# Side-chain swaps in a minibinder against a nitroreductase domain-containing protein

Target, a nitroreductase domain-containing protein: MLGEKQDFLWDTTYAVFDGQVAREKIDGFRNGYGTILYFIDENVVESLQEQFEFYADKFPVWANQANGMLQFNLWVALREAGIGASLQHYNPVINEAVAKLFDLSPKWTLMAQMPFGGFEEEPAPKEKEDIAKRVIIKK

Starting minibinder: MRPGFVIVVKGLSSDLSDFTEEELENGSEFDLVQRILQGPPIDSLKITKEVIDEIKKRLKESQ

In silico complex, binder last:
Amino acid sequence: MLGEKQDFLWDTTYAVFDGQVAREKIDGFRNGYGTILYFIDENVVESLQEQFEFYADKFPVWANQANGMLQFNLWVALREAGIGASLQHYNPVINEAVAKLFDLSPKWTLMAQMPFGGFEEEPAPKEKEDIAKRVIIKK
Amino acid sequence: MRPGFVIVVKGLSSDLSDFTEEELENGSEFDLVQRILQGPPIDSLKITKEVIDEIKKRLKESQ
């Protein structure tokens, strides 16, 4: 009984990708402590768009940014609790299957999956891109 | 033994009834995004705390 929901999630993901993802990677997620599924409730976005029509084009962007901040907050909180996590984007391919599996509203858009507490080895050290290509200081 | 649970998080506050056009006109984009995520002003990130507390509870029960 323990782990049944997570097993269904990752078994379904593996099946939907039909051999396009590594079994070992999926098994790592499947065997972990748990998985967080991140959604945006589009009803909230639509309600704000209806109430504040002048800003209607902004709310989808802001909702996405808010979801990203939540993902980061939870990732940090898990790491502070000694629990490793990773962020996965098997959406939108799994969206319909996940909604059916957990009987979720069609107005909930799946944004990401965060398996945590599973087997996850860091890759061997690699040379990193020169920080000057990503950080530009202007005077 | 692993708990293996799945946590579903919607991310957006359901309590935005006091959100105003003045906030939209005067707020920074960062403040507005945080307002939408958290809802009414509070001292802490309630959803983050609730998720972490549930995880800790489930891990303790699995020992």

Every structure and binding outcome below was predicted by computation, and none was measured.

## Design 1: Ser13Arg

Ser13Arg, in a binder loop, left the prediction about level with the starting design. Neither version could be placed reliably on the target, so there were no contacts to compare. The start remained the current lead.

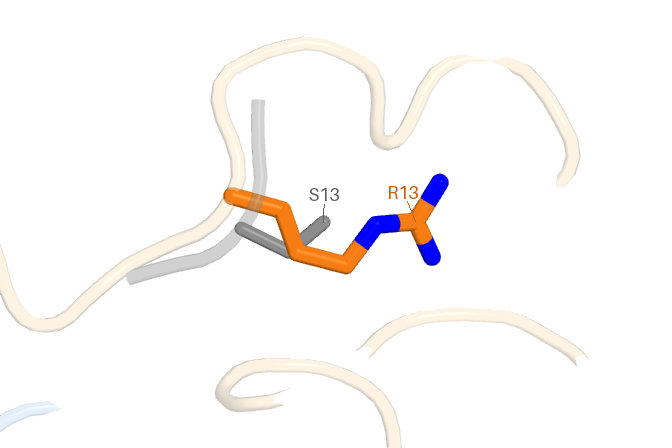
Ser13Arg, with the old side chain gray and the new one orange; target residues, blue in close-ups, are too distant to appear here. These views use one predicted model apiece and draw its polar contacts as dashes; the discussion ignores those that don't recur across predictions.

## Design 2: Lys56Asn

Lys56Asn made no appreciable difference in silico and was dropped. Removing this positive charge from the binder's second helix left its placement on the target unresolved.

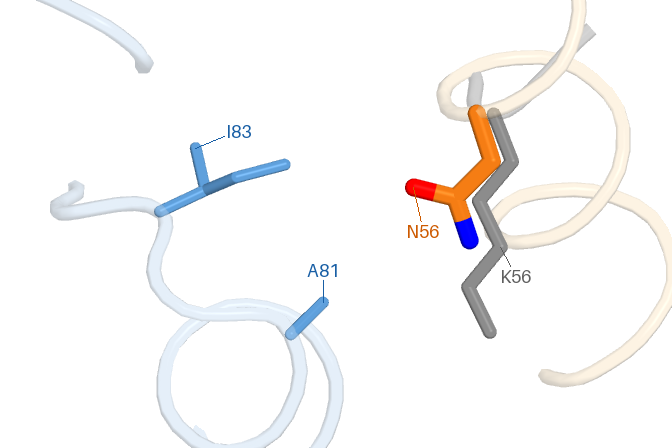
Lys56Asn, shown with target Ala81 and Ile83.

## Design 3: Thr48Ile

Thr48Ile, also in the second helix, roughly tied with the current lead and was not kept. The isoleucine was modelled against target Asn73 and Leu74, but the threonine had no trustworthy placement for comparison.

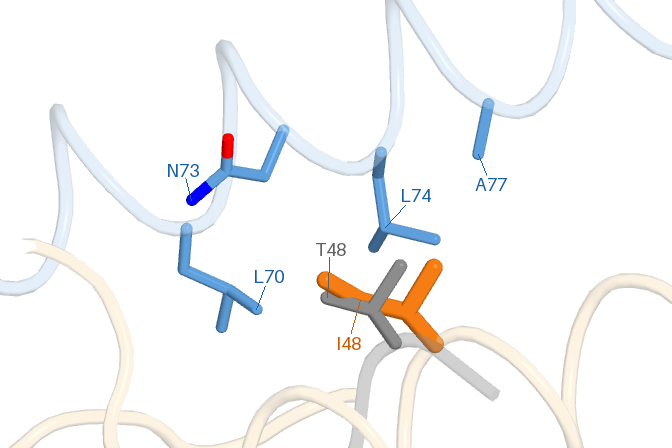
Thr48Ile beside target Leu70, Asn73, Leu74 and Ala77.

## Design 4: Phe30Glu

Phe30Glu came out far ahead in the prediction and became the current lead. With an acid replacing an aromatic ring in the second helix, the previously unplaced binder took up a defined position. Yet Glu30 only grazed target Tyr55, so its contacts did not explain the gain. Removing an exposed hydrophobic group may have discouraged competing arrangements.

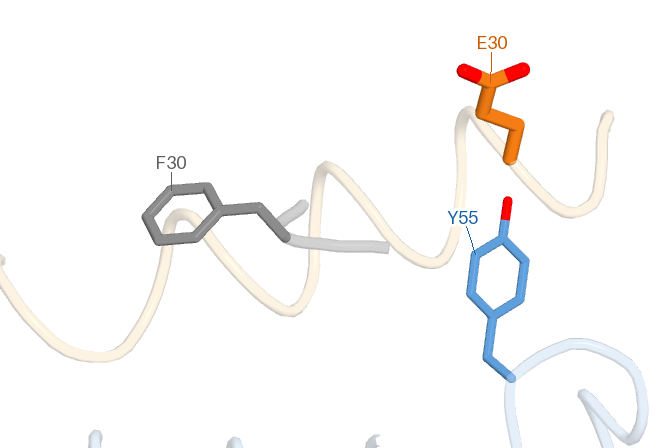
Phe30Glu near target Tyr55, with the old binder superimposed on the new pose.

## Design 5: Gly11Phe

Gly11Phe outperformed the current lead in silico and was carried forward. Gly11, in the binder's strand, had offered a backbone hydrogen bond to target Phe39. Phenylalanine preserved it, rested against target Ala66 and Leu70, and added a hydrogen bond from its backbone to target Asn67. It probably covered a nonpolar patch that glycine, lacking a side chain, left open.

Elsewhere, binder Gly4 paired with the backbone of target Gln6 and binder Ile52 reached target Leu74. Binder Val9 lost target Ile36, and binder Arg2 approached the like-charged target Arg30.

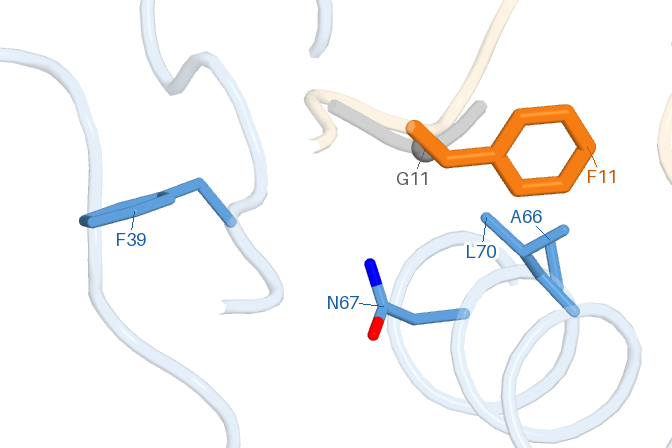
Gly11Phe among target Phe39, Ala66, Asn67 and Leu70.

## Design 6: Ser44Leu

With Ser44Leu, the design fell behind in the prediction and was set aside. This second-helix serine had touched target Leu70 and hydrogen-bonded to target Asn73. Leucine lay against target Met69 and Leu70 but had no hydroxyl for that bond, and binder Pro40 and Pro41 lost their contacts with target Ala66 and Met69, respectively. Although binder Thr48 picked up a bond to Asn73, the small polar residue seemed to seat the helix better.

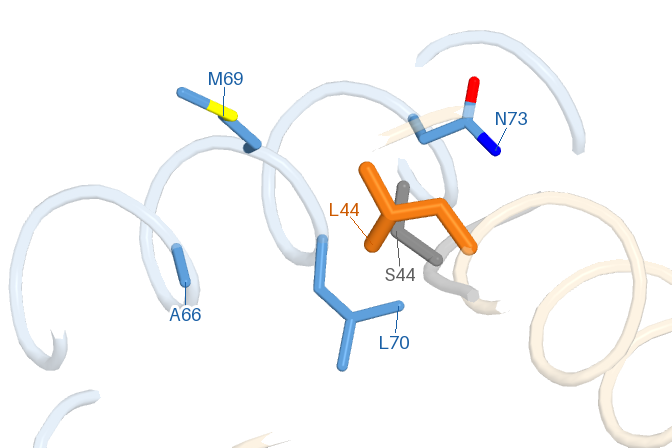
Ser44Leu facing target Ala66, Met69, Leu70 and Asn73.

## Design 7: Leu12Arg

Leu12Arg underperformed by a wide margin in silico and was discarded. The loop leucine had brushed target Val44, Leu48, Ala63 and Ala66. Arginine found no lasting partner, and neighbouring binder Phe11 lost its bond to target Asn67. A long, charged side chain was probably hard to accommodate in these nonpolar surroundings, however light the original contacts had been.

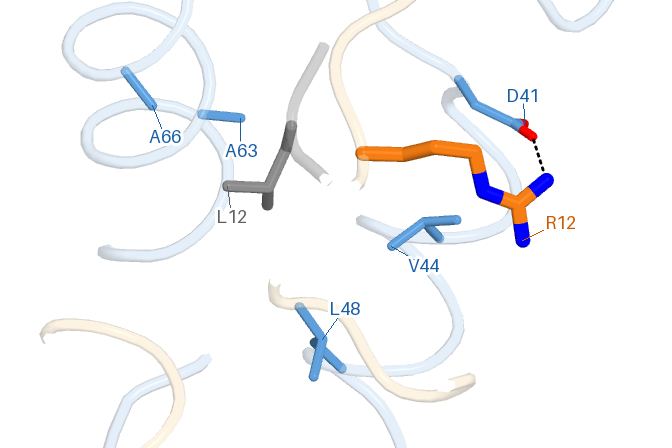
Leu12Arg with target Asp41, Val44, Leu48, Ala63 and Ala66.

## Design 8: Glu29Tyr

The prediction put Glu29Tyr behind the current lead, which stayed in place. Glu29, in the second helix, had leaned on target Phe52 and Tyr55. Tyrosine kept both, added target Phe54, and hydrogen-bonded to the target backbone at Phe52, Glu53 and Phe54. However, binder Phe11 again lost its bond to target Asn67. Fitting the ring against this target loop may have disturbed the interface elsewhere.

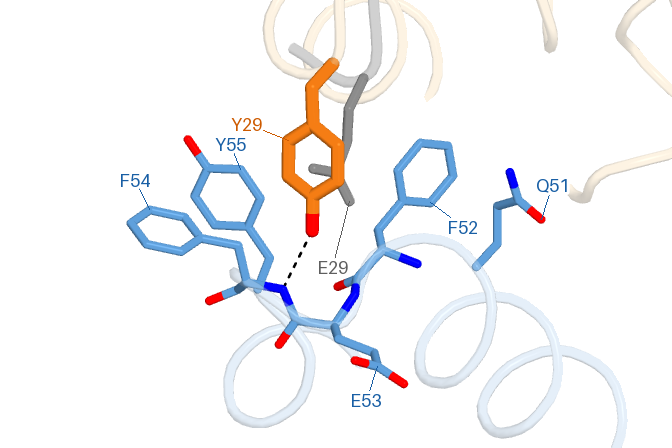
Glu29Tyr alongside target Gln51 through Tyr55.

## Design 9: Lys56Glu

Lys56Glu finished about even in silico and was not adopted. Both side chains merely skimmed target Ala81, while binder Val9 gained a contact with target Tyr38. Since asparagine had also changed little, charge at position 56 appeared unimportant.

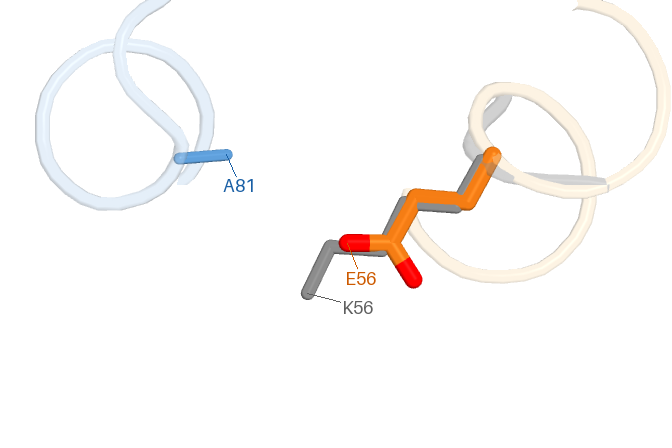
Lys56Glu next to target Ala81.

## Design 10: Phe11Leu

Phe11Leu held level in the prediction, so phenylalanine stayed. Leucine reproduced the contacts with target Ala66 and Leu70 and the hydrogen bonds to target Phe39 and Asn67, while some packing shifted elsewhere. This suggested that hydrophobic bulk mattered more here than an aromatic ring.

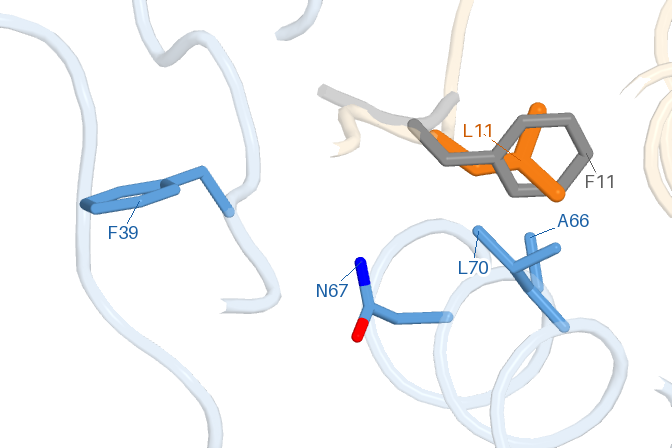
Phe11Leu amid target Phe39, Ala66, Asn67 and Leu70.

## Design 11: Pro40Trp

Pro40Trp came out ahead in the prediction and joined Phe30Glu and Gly11Phe in the current lead. From the second helix, proline had reached only target Ala66. Tryptophan spanned target Leu48, Trp62, Ala63 and Ala66, although binder Val9 lost target Leu70. The broad indole ring plausibly filled a hydrophobic space between target helices, and removing proline may also have suited the binder's helix.

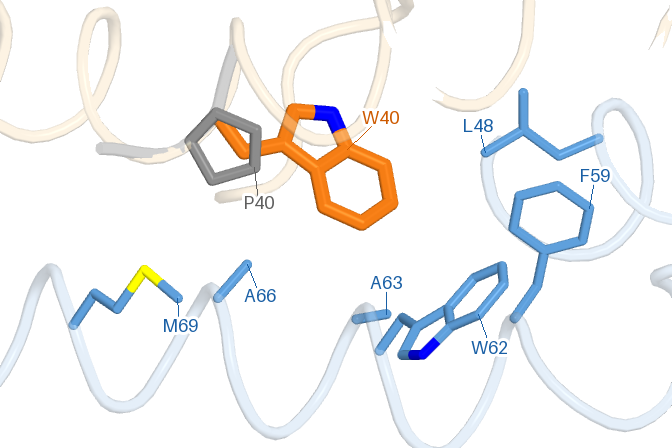
Pro40Trp with target Leu48, Phe59, Trp62, Ala63, Ala66 and Met69.

## Design 12: Glu29Asp

Little changed in silico with Glu29Asp, and the swap was not retained. The shorter acid still met target Phe52 but no longer reached target Tyr55, a contact that therefore looked dispensable.

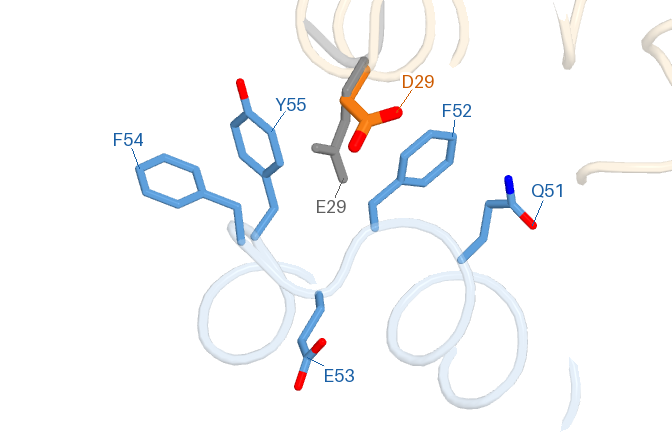
Glu29Asp beside target Gln51 through Tyr55.

## Design 13: Glu29Ser

Glu29Ser was on a par with the current lead in the prediction, and glutamate remained. Serine also kept target Phe52 and gave up Tyr55, while binder Ile36 shifted from target Phe52 to Leu48. Position 29 apparently needed no negative charge and tolerated smaller residues better than bulky tyrosine.

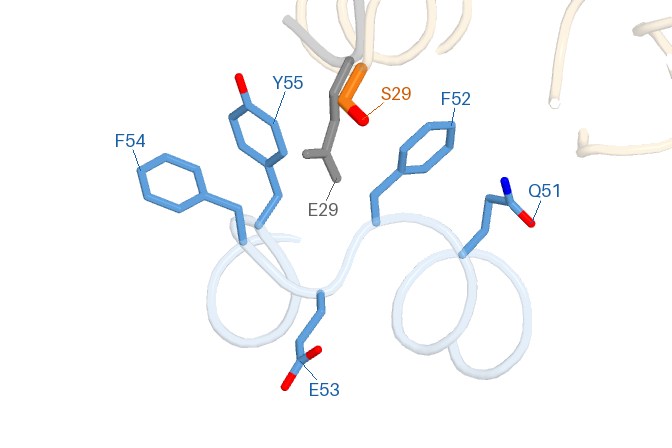
Glu29Ser near target Gln51 through Tyr55.

## Design 14: Val8Ile + Lys10Val + Glu50Lys

Together, Val8Ile + Lys10Val + Glu50Lys neither gained nor lost ground in silico, and none was kept. In the strand, Ile8 extended valine's contact with target Phe39 to Leu37, Phe102 and Leu104. Val10 touched target Phe39, Asp41 and Trp108 but forfeited lysine's salt bridge to Asp41. Helix position 50 had no persistent partner in either form, and binder Leu16 lost target Ser47 and Leu48. Gains and losses may have cancelled, but the swaps were not tested separately.

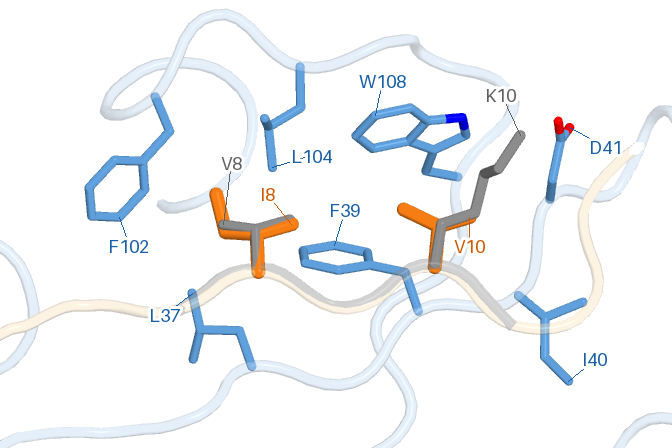
Val8Ile and Lys10Val with target residues including Leu37, Phe39, Asp41, Phe102 and Trp108.

## Design 15: Phe11Leu + Ser13Tyr + Leu24Val

Phe11Leu + Ser13Tyr + Leu24Val underperformed in silico, leaving the current lead unchanged. Leu11 still covered target Ala66 and Leu70 but lacked the hydrogen bonds to target Phe39 and Asn67. Tyr13 reached target Ile40, Val44 and Ala63, where serine had made no stable contact, while binder Leu12 lost the latter two. In the first helix, Val24 gave up leucine's contact with target Gln51.

Phe11Leu alone had been neutral in an earlier lead. Crowding by tyrosine or the lost Gln51 contact could have contributed, but no single swap could be blamed.

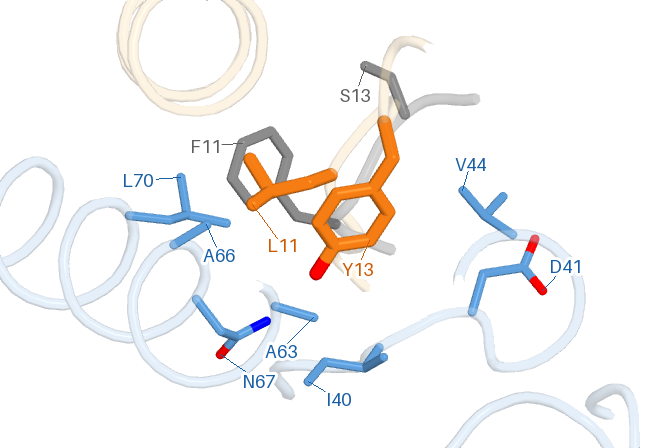
Phe11Leu and Ser13Tyr with target residues including Ile40, Val44, Ala63, Ala66 and Leu70.

## Design 16: Val9Ile + Leu12Pro + Ile52Val

Val9Ile + Leu12Pro + Ile52Val moved ahead in the prediction, and all three swaps were kept. Ile9 maintained the strand's backbone bonds to target Leu37 and Phe39 and added packing against target Ile36. Pro12 sat on target Ala63 and Ala66, whereas leucine had met Val44 and Ala63. In the second helix, Val52 retained target Ala77 and Leu78 but released Leu74.

Binder Ser14 also gained target Leu48, and binder Glu29 lost target Tyr55. Fuller strand packing or a stiffer loop might have helped, though the credit belonged to the combination.

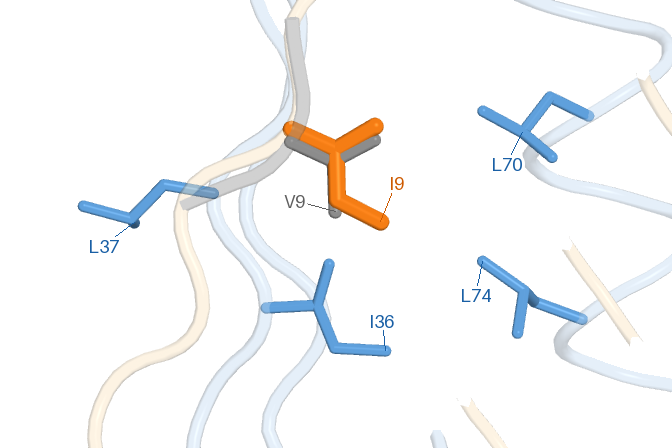
Val9Ile among target Ile36, Leu37, Leu70 and Leu74.

## Phe30Glu + Gly11Phe + Pro40Trp + Val9Ile + Leu12Pro + Ile52Val

Design 16, carrying these six swaps, was the best overall. It came out far ahead of the start in the prediction, with a confidently modelled interface.

Final sequence: MRPGFVIVIKFPSSDLSDFTEEELENGSEEDLVQRILQGWPIDSLKITKEVVDEIKKRLKESQ

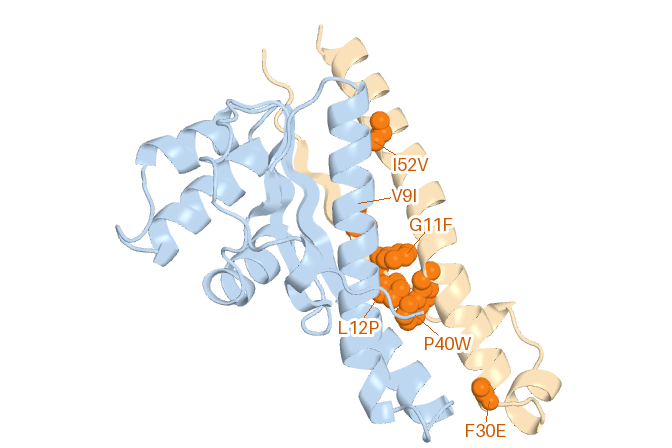
The final complex, with the target pale blue, the binder pale orange and side chains that differ from the start as orange spheres.

## What the predictions favored

The favored binder paired its backbone with a target strand, with binder positions 5, 7, 9 and 11 hydrogen-bonding along target Tyr33, Thr35, Leu37 and Phe39. Hydrophobic side chains lined this stretch, and binder Lys10 formed a salt bridge with target Asp41. Position 11 did best with a sizeable nonpolar residue, phenylalanine or leucine, over target Ala66 and Leu70. Position 12 suited nonpolar leucine or, in combination, proline.

The binder's second helix supplied much of the remaining interface. Val33 and Leu37 met target Trp62, and positions 47, 48, 51 and 52 ran along the target helix from Leu70 to Leu78. The predictions preferred a large aromatic at binder position 40, small polar serine at 44 to bond with target Asn73, and, strongly, glutamate over phenylalanine at the peripheral position 30. Binder Leu16 and Leu24 added contacts around target Gln51.

Charge appeared to matter little at binder positions 29 and 56. The predictions argued against arginine at 12, leucine at 44 and tyrosine at 29, each of which coincided with lost contacts beyond the swapped residue.